The target was the ribosome maturation factor RimM from Bacteroidota.

Target sequence: MEGLIRIGKTVKTHGINGEVLIKFEAGKLPANESEPVFLDFEGIQVPFFIESVRSPIESEWFVVFEEYDDKTKAEKLLGRGFYVHENNIAEKEKEFTLDDLIGFEVIDEKHGLVGVLTHIQKGAQDLMIIEKDQEEIFIPFVEDFLVEIDEEQKRIMVATPDGLLDLNK

Starting antibody Fv, numbered sequentially along each chain (H: heavy, L: light; target residues unprefixed): VH: QVQLQQSGAELARPGASVKLSCKASGYTFTDYAMSWVKQRTGQGLEWIGENYPGLDIVYHNEKFRGKATLTADKSSSTAYVQLSSLTSEDSAVYFCARLAQPGALDYWGQGTLVTVSA VL: DVLMTQTPLSLPVSLGDQASISCRSSQSLPESISNRFYEWYLQKPGQSPKLLIYKASNRFSGVPDRFSGSGSGTDFTLKISRVEAEDLGVYYCFQRAQSSYTFGGGTKLEIK

Predicted starting complex, target first:
């Protein structure tokens, strides 16, 4: 259909009352829950109305579709692209994750260019893995060290404690 | 009849971890989410998060990110919350509560008191 | 996060009085059918909370009809038409319309 945009996908049912988990693409949500939404059936976007919505996190909704109020009915709606009309998209600034920073230059206030962020090692303490001249430098990703993230210039400004950058020598 | 039976009181040292349990009976465990709620002595209620055992999905209150880890064992119909790096601020009663349908915490456990010593 | 502000913090009453408890959210939550996510709970001394009202106005099973809930948008009210001794305790509103879900600070209903 003209003017329909895919913004997510139906994934699973929950419970016995027809809830369908929908995962949305980053920064894309329906603007108005009362407007028709569309599920893909073999290349045809079929209109549905939402009876209820709850959202435990912004990008994931549990939806009951009108007339699909039990598990058996809801299961027929799984694994389908979720579409809305282009005029029914809420504008949402893309949420930056740590992985979105890969490729950024890392610059220390005292030491200048540290290198390029190539990897985030996730754990109890997230670590930035920065590469310069085939050497790896590890900087904890903590607020105390962060001065600025410049998305336009693709730069991360840090202020590291004395000696931290020397640990990788 | 729906019952949520929580584990007994815990006394812990600062920096330790404790794991609290909530055993569900009287309903299909995987059909409902299990929520956890904190109440410090003489204080109000705070939502910690909710676990969907049938989906293997957990949603956390951002305030409790890294503090509380919610898990579930489907074979025993038991939900857990593990509290890490305990401080005096973690001393509280912890409730489990079943999330029925969109919109309600309809059955609650009796609560588990956690006391973090000085 | 949505802040839920309850008033009053303490509500002294005589038995048989009408009581009214207010809950205000810091922002208007998503509209249309989203009222489903406003709830009221009562916690009596030494007990776990118990569900009273869901969907802003629906009484849970076994809740006496002297309890009524109302409201939408940012303003929600719980009323007790004739307070009885079993109604004493702390009342909490709860919103699950936006993550992270938040309780109000509580209102202690107590005898004058």
């Amino acid at each position: 259909m003209e003017g329909l945009i895919r913004i997510g996908k139906t994934v699973k049912t929950h419970g016995i009352n027809g809830e369908v988990l929908i995962k949305f693409e980053a920064g894309k949500l329906p603007a108005n829950e009362s407007e028709p939404v569309f599920l893909d059936f073999e290349g045809i976007q079929v209109p549905f109305f939402i009876e209820s919505v709850r959202s435990p996190i912004e990008s994931e909704w549990f939806v009951v579709f009108e007339e699909y109020d039990d598990k058996t009915k809801a299961e027929k709606l799984l694994g389908r692209g979720f579409y809305v009309h282009e005029n029914n998209i809420a504008e949402k600034e893309k949420e930056f994750t740590l992985d979105d920073l890969i490729g950024f230059e890392v610059i220390d206030e005292k030491h200048g260019l540290v290198g390029v962020l190539t990897h985030i090692q996730k754990g109890a303490q997230d670590l930035m893995i920065i590469e310069k001249d085939q050497e790896e430098i590890f900087i904890p990703f903590v607020e105390d060290f962060l001065v600025e993230i410049d998305e336009e210039q693709k730069r991360i400004m840090v202020a590291t404690p004395d000696g931290l950058l020397d640990l990788n020598k | 009849q729906v019952q949520l039976q929580q584990s007994g009181a815990e006394l812990a040292r600062p920096g330790a971890s404790v794991k609290l349990s909530c055993k569900a009976s009287g309903y299909t465990f995987t059909d409902y989410a299990m929520s956890w709620v904190k109440q410090r002595t003489g204080q109000g209620l705070e939502w910690i998060g909710e676990n969907y055992p049938g989906l293997d999905i957990v949603y956390h209150n951002e305030k409790f990110r890294g503090k509380a880890t919610l898990t579930a064992d489907k074979s025993s119909s038991t939900a857990y919350v593990q509290l890490s790096s305990l401080t005096s601020e973690d001393s509280a009663v912890y409730f489990c509560a079943r999330l029925a349908q969109p919109g309600a915490l309809d059955y609650w456990g009796q609560g588990t008191l956690v006391t973090v010593s000085a | 996060d949505v802040l839920m502000t309850q008033t009053p913090l303490s509500l002294p009453v005589s038995l048989g009085d009408q009581a009214s408890i207010s809950c205000r959210s810091s922002q208007s939550l998503p509209e249309s059918i989203s009222n489903r996510f406003y709830e009221w709970y009562l916690q009596k001394p030494g007990q776990s909370p118990k569900l009273l009202i869901y969907k802003a106005s629906n009484r849970f099973s076994g809740v006496p009809d002297r309890f009524s809930g109302s409201g939408s948008g940012t303003d929600f009210t719980l009323k007790i038409s004739r307070v009885e001794a079993e109604d004493l305790g702390v009342y909490y509103c709860f919103q699950r319309a936006q993550s992270s879900y938040t309780f109000g600070g509580g209102t202690k209903l107590e005898i004058k």

All structures and binding outcomes here were computed predictions, not laboratory measurements.

## Design 1: H:E50D + H:Y52L

H:E50 formed a salt bridge with R54, while H:Y52 hydrogen-bonded to R54 and lay against H14, R54 and F62. The variant was predicted to be far less able to bind. No reliable pose emerged. Shortening the acid and removing the hydroxyl may have deprived R54 of both polar partners.

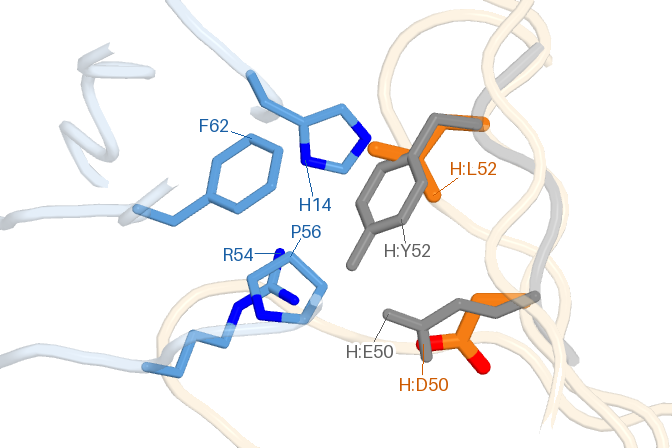
H:E50D + H:Y52L with H14, R54, P56 and F62; in close-ups, old side chains are gray, new ones orange and target residues blue. Dashes in these pictures mark polar contacts in a single prediction; some don't hold up in repeat predictions, and the text doesn't count them.

## Design 2: L:P30F

L:P30 only grazed E33. Predicted affinity after the swap was essentially unchanged. The phenylalanine reached E33, V53, S55 and W61, but this added contact did not displace the starting design as the running best.

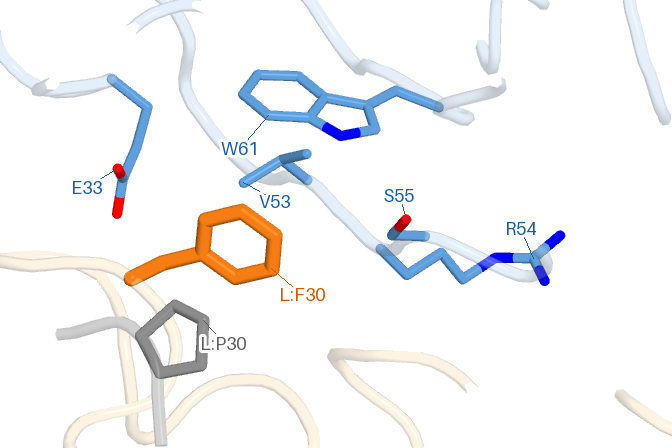
L:P30F with E33, V53, S55 and W61.

## Design 3: H:D31G

H:D31 brushed H14, G15 and I16. The glycine form was predicted to perform worse than the running best. The binder adopted a different pose, with H:G31 just reaching I44. Glycine's flexibility may have unsettled CDR-H1.

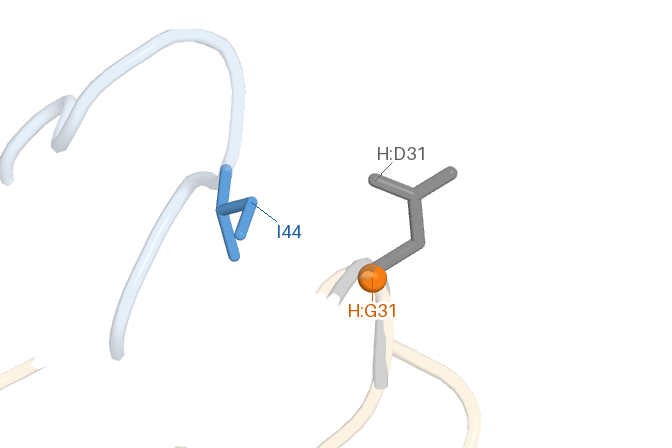
H:D31G with I44, the old binder overlaid on the new pose.

## Design 4: H:Y52W + H:P102V

H:Y52 contacted H14, R54 and F62, whereas H:P102 had no consistent target partner. What followed for predicted binding was severe impairment. The complex could not be modelled confidently. Tryptophan may have crowded the site, or losing proline may have loosened CDR-H3.

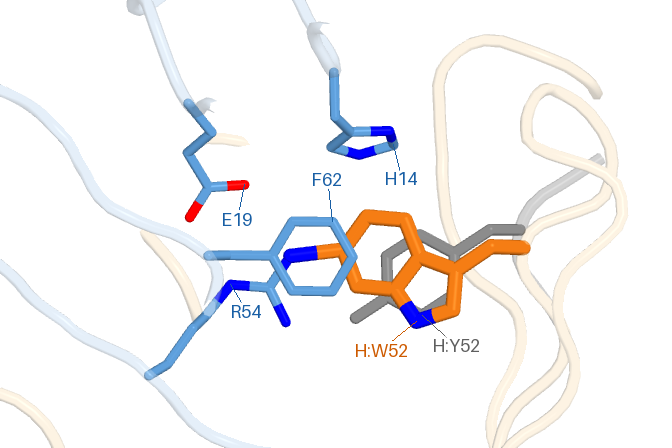
H:Y52W with H14, E19, R54 and F62.

## Design 5: H:Q101D + H:G103Y

In CDR-H3, H:Q101 lightly touched N17 and H:G103 made no lasting contact. The pair appeared to improve computed binding and became the running best. H:D101 made a backbone-mediated hydrogen bond with N17 and rested against E19 despite their like charges. H:Y103 found no steady partner but may have stiffened the loop. Neither swap was tested alone, so the credit belonged to the pair.

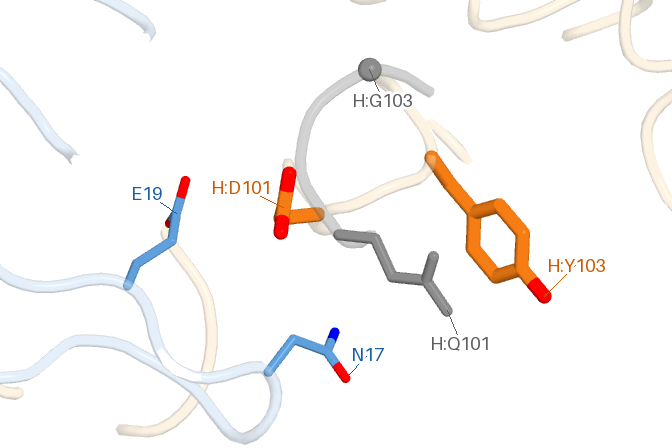
H:Q101D + H:G103Y with N17 and E19.

## Design 6: H:Y59F + L:F37M

H:Y59 lay against P56, I57 and F62 and hydrogen-bonded to E60; L:F37 covered V53 and R54. The variant was expected to be much less able to bind. H:F59 kept the packing but lacked the hydroxyl for E60, and L:M37 retained only R54. Either loss could have mattered. The H:E50 salt bridge to R54, absent from the running best, returned without compensating.

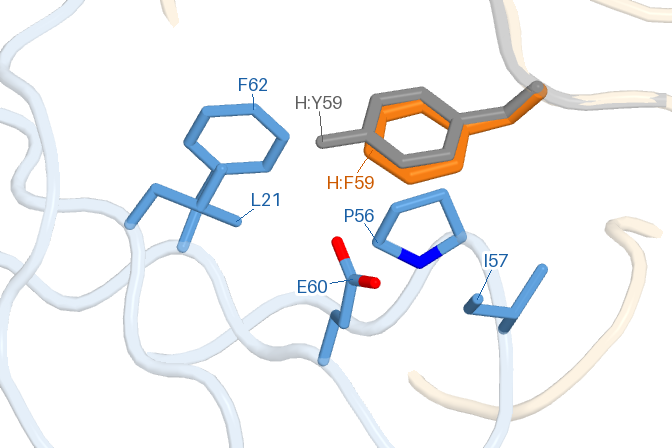
H:Y59F with P56, I57, E60 and F62, the old binder overlaid on the new pose.

## Design 7: H:D31F + H:L55N

H:D31 skimmed H14, G15 and I16. H:L55 nestled against K12, H14 and F62, with a backbone hydrogen bond to K12. Predicted affinity was sharply reduced. H:F31 met I16, while H:N55 kept K12 and bonded to the T13 backbone but lost H14 and F62. A polar amide probably suited those rings less well than leucine, although the phenylalanine may also have contributed.

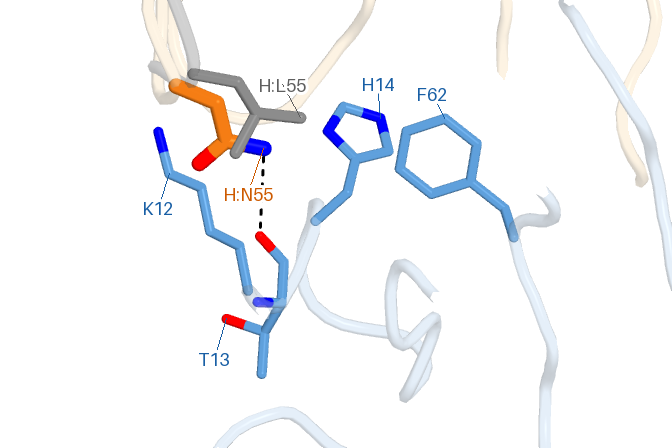
H:L55N with K12, T13, H14 and F62.

## Design 8: H:L99E + L:R36E

H:L99 grazed R54, and L:R36, initially against S52, no longer had a steady contact. This form was predicted to perform far worse than the running best. It yielded no dependable pose. The added negative charge may have been unwelcome near target acids such as E19 and E51.

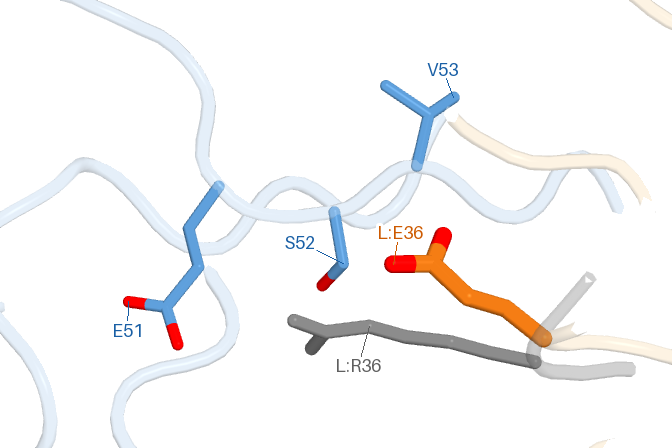
L:R36E with E51, S52 and V53, the variant overlaid on the earlier pose.

## Design 9: H:Y52L

In the running best, H:Y52 rested on H14 and F62 and hydrogen-bonded to R54. With this swap alone, the predicted result was impairment. Leucine preserved both packing contacts but not the hydrogen bond, and gains elsewhere, including the H:E50 salt bridge, did not compensate. Nonpolar contact alone seemed insufficient here.

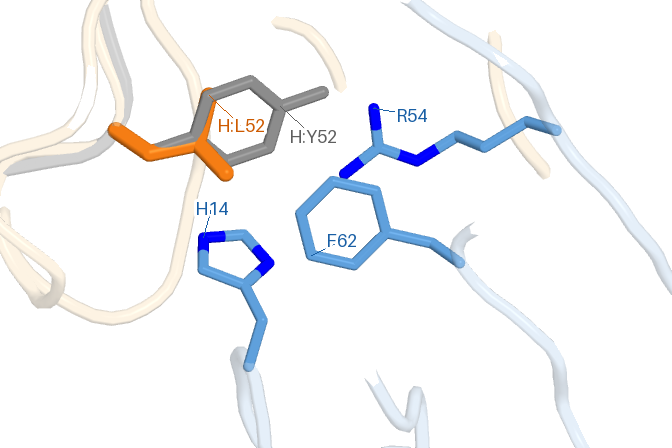
H:Y52L with H14, R54 and F62, the old binder overlaid on the new pose.

## Design 10: H:Y59R

H:Y59 touched P56, I57 and F62 and bonded to E60. The swap appeared to impair modelled binding. Arginine might have paired with E60, but instead the pose changed and H:R59 lay against F49. A flexible, charged chain was probably a poor substitute for the ring on this nonpolar patch.

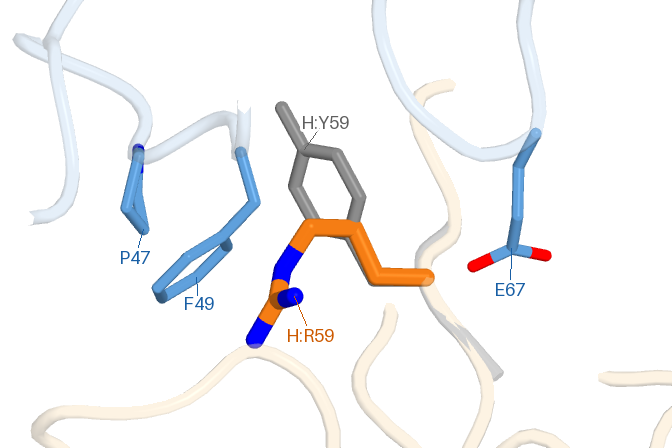
H:Y59R with P47, F49 and E67, the old binder overlaid on the new pose.

## Design 11: L:S32T + L:Q98L

L:S32 sat against V53, while L:Q98 had no regular partner. The variant was predicted to be about as able to bind as the running best, and was not retained. L:T32 hydrogen-bonded to E33 and L:L98 still made no steady contact, suggesting an even exchange of interactions.

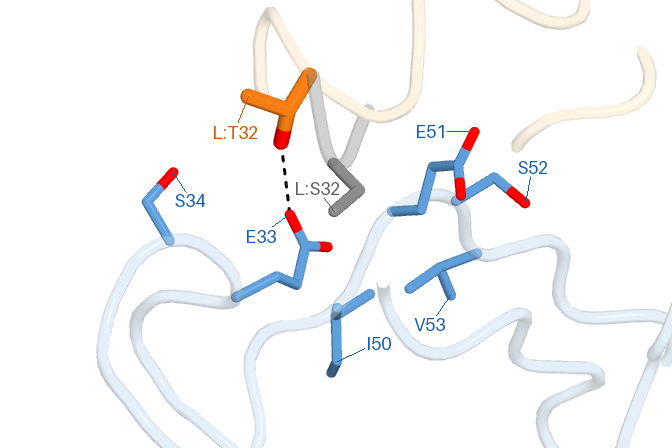
L:S32T with E33, S34, S52 and V53.

## Design 12: L:R36K

L:R36, in CDR-L1, had no persistent target contact. Predicted affinity improved, making this the running best. Lysine had no steady contact either, but L:S32 gained a hydrogen bond to the V53 backbone, and L:I33 a backbone-mediated one with E33. The effect was probably indirect: a slimmer side chain, still positive, may have let the loop settle against the target.

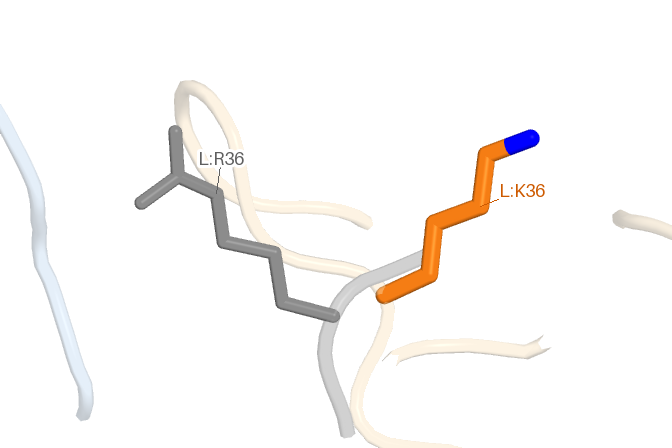
L:R36K, with the old binder overlaid on the new pose and no target residue near enough to draw.

## Design 13: L:S99G

L:S99, in CDR-L3, only brushed P56. The glycine form was expected to perform worse than the running best. It made a backbone-to-backbone hydrogen bond with S55, and L:S34 bonded to E33 and V53. However, L:S32 lost V53 and L:I33 lost its bond to E33, apparently an unfavorable trade.

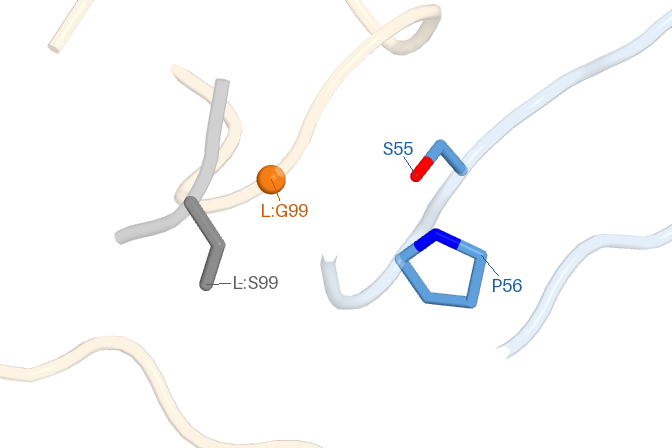
L:S99G with S55 and P56.

## Design 14: H:L99E

H:L99 made only glancing contact with R54. The computed consequence of this swap alone was impairment. Glutamate formed a salt bridge with R54, and CDR-L3 gained backbone bonds to S55, but the L:S32 contacts with V53 and the L:I33 bond to E33 disappeared. Those losses, or the cost of burying a charge, may have outweighed the ion pair.

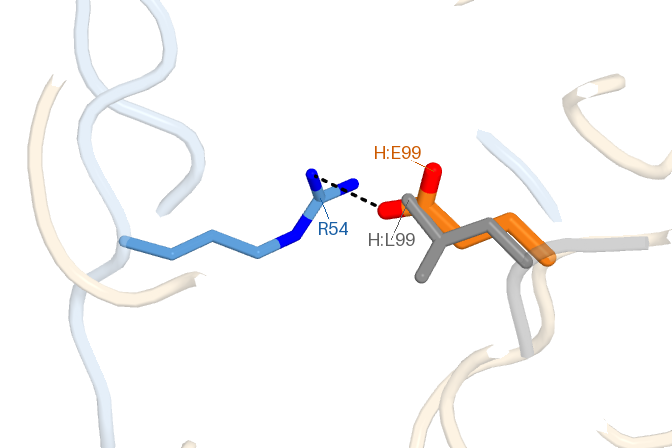
H:L99E with R54.

## Design 15: H:Y59N

H:Y59 now contacted P56 and I57 and still bonded to E60. The swap appeared to weaken predicted binding. The shorter asparagine retained only I57. All three replacements at this position had lost the E60 bond, suggesting that tyrosine's reach and hydroxyl both mattered.

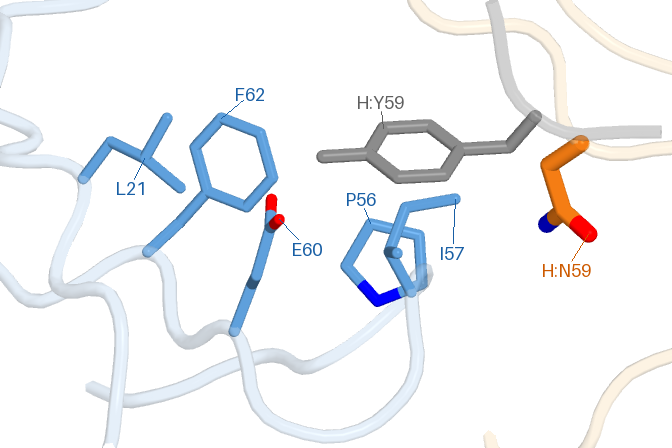
H:Y59N with P56, I57, E60 and F62.

## Design 16: L:E31Q + L:Q98L

Neither L:E31 nor L:Q98 touched the target consistently. The variant was predicted to be far less able to bind. L:Q31 made no steady contact and L:L98 grazed S55, but L:S32 again lost V53 and L:I33 its E33 bond. Since L:Q98L had been tolerated in design 11, L:E31Q was the likelier cause, though the differing backgrounds left this uncertain.

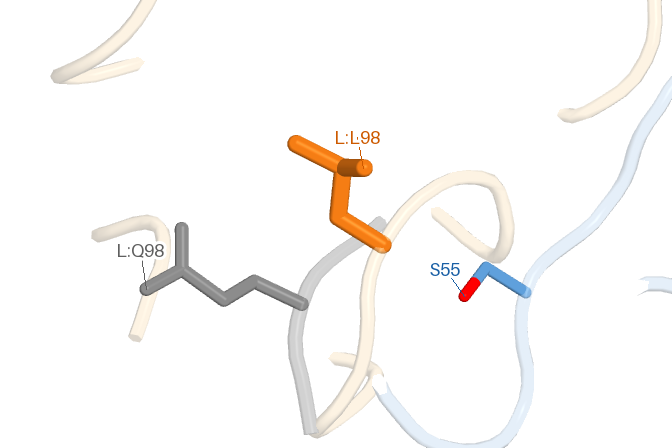
L:Q98L with S55.

The best design overall was design 12, carrying H:Q101D + H:G103Y + L:R36K. It had a confidently modelled interface and was predicted to bind far better than the start.

Final sequence: VH: QVQLQQSGAELARPGASVKLSCKASGYTFTDYAMSWVKQRTGQGLEWIGENYPGLDIVYHNEKFRGKATLTADKSSSTAYVQLSSLTSEDSAVYFCARLADPYALDYWGQGTLVTVSA VL: DVLMTQTPLSLPVSLGDQASISCRSSQSLPESISNKFYEWYLQKPGQSPKLLIYKASNRFSGVPDRFSGSGSGTDFTLKISRVEAEDLGVYYCFQRAQSSYTFGGGTKLEIK

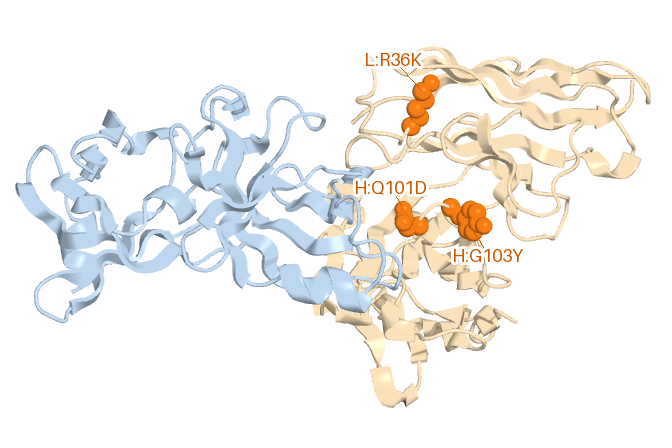
The final complex, with the target pale blue, the binder pale orange and side chains changed from the start as orange spheres.

The predictions favored tyrosines at H:52 and H:59, each combining ring packing with a hydrogen bond, to R54 and E60 respectively. Paired swaps also pointed, less firmly, to leucine at H:55 against K12, H14 and F62, and phenylalanine at L:37 over V53 and R54. In CDR-L1, the favored arrangement had a small hydroxyl residue at L:32 beside V53, isoleucine at L:33 against E33, S34 and I50, and lysine at L:36. In CDR-H3, H:D101 and H:Y103 were favored together.

The predictions disfavored replacing either CDR-H2 tyrosine, placing glycine at H:31 or L:99, and placing glutamate at H:99. New contacts, even a salt bridge to R54, brought no predicted benefit when they came at the expense of CDR-L1's hydrogen bonds to V53 and E33.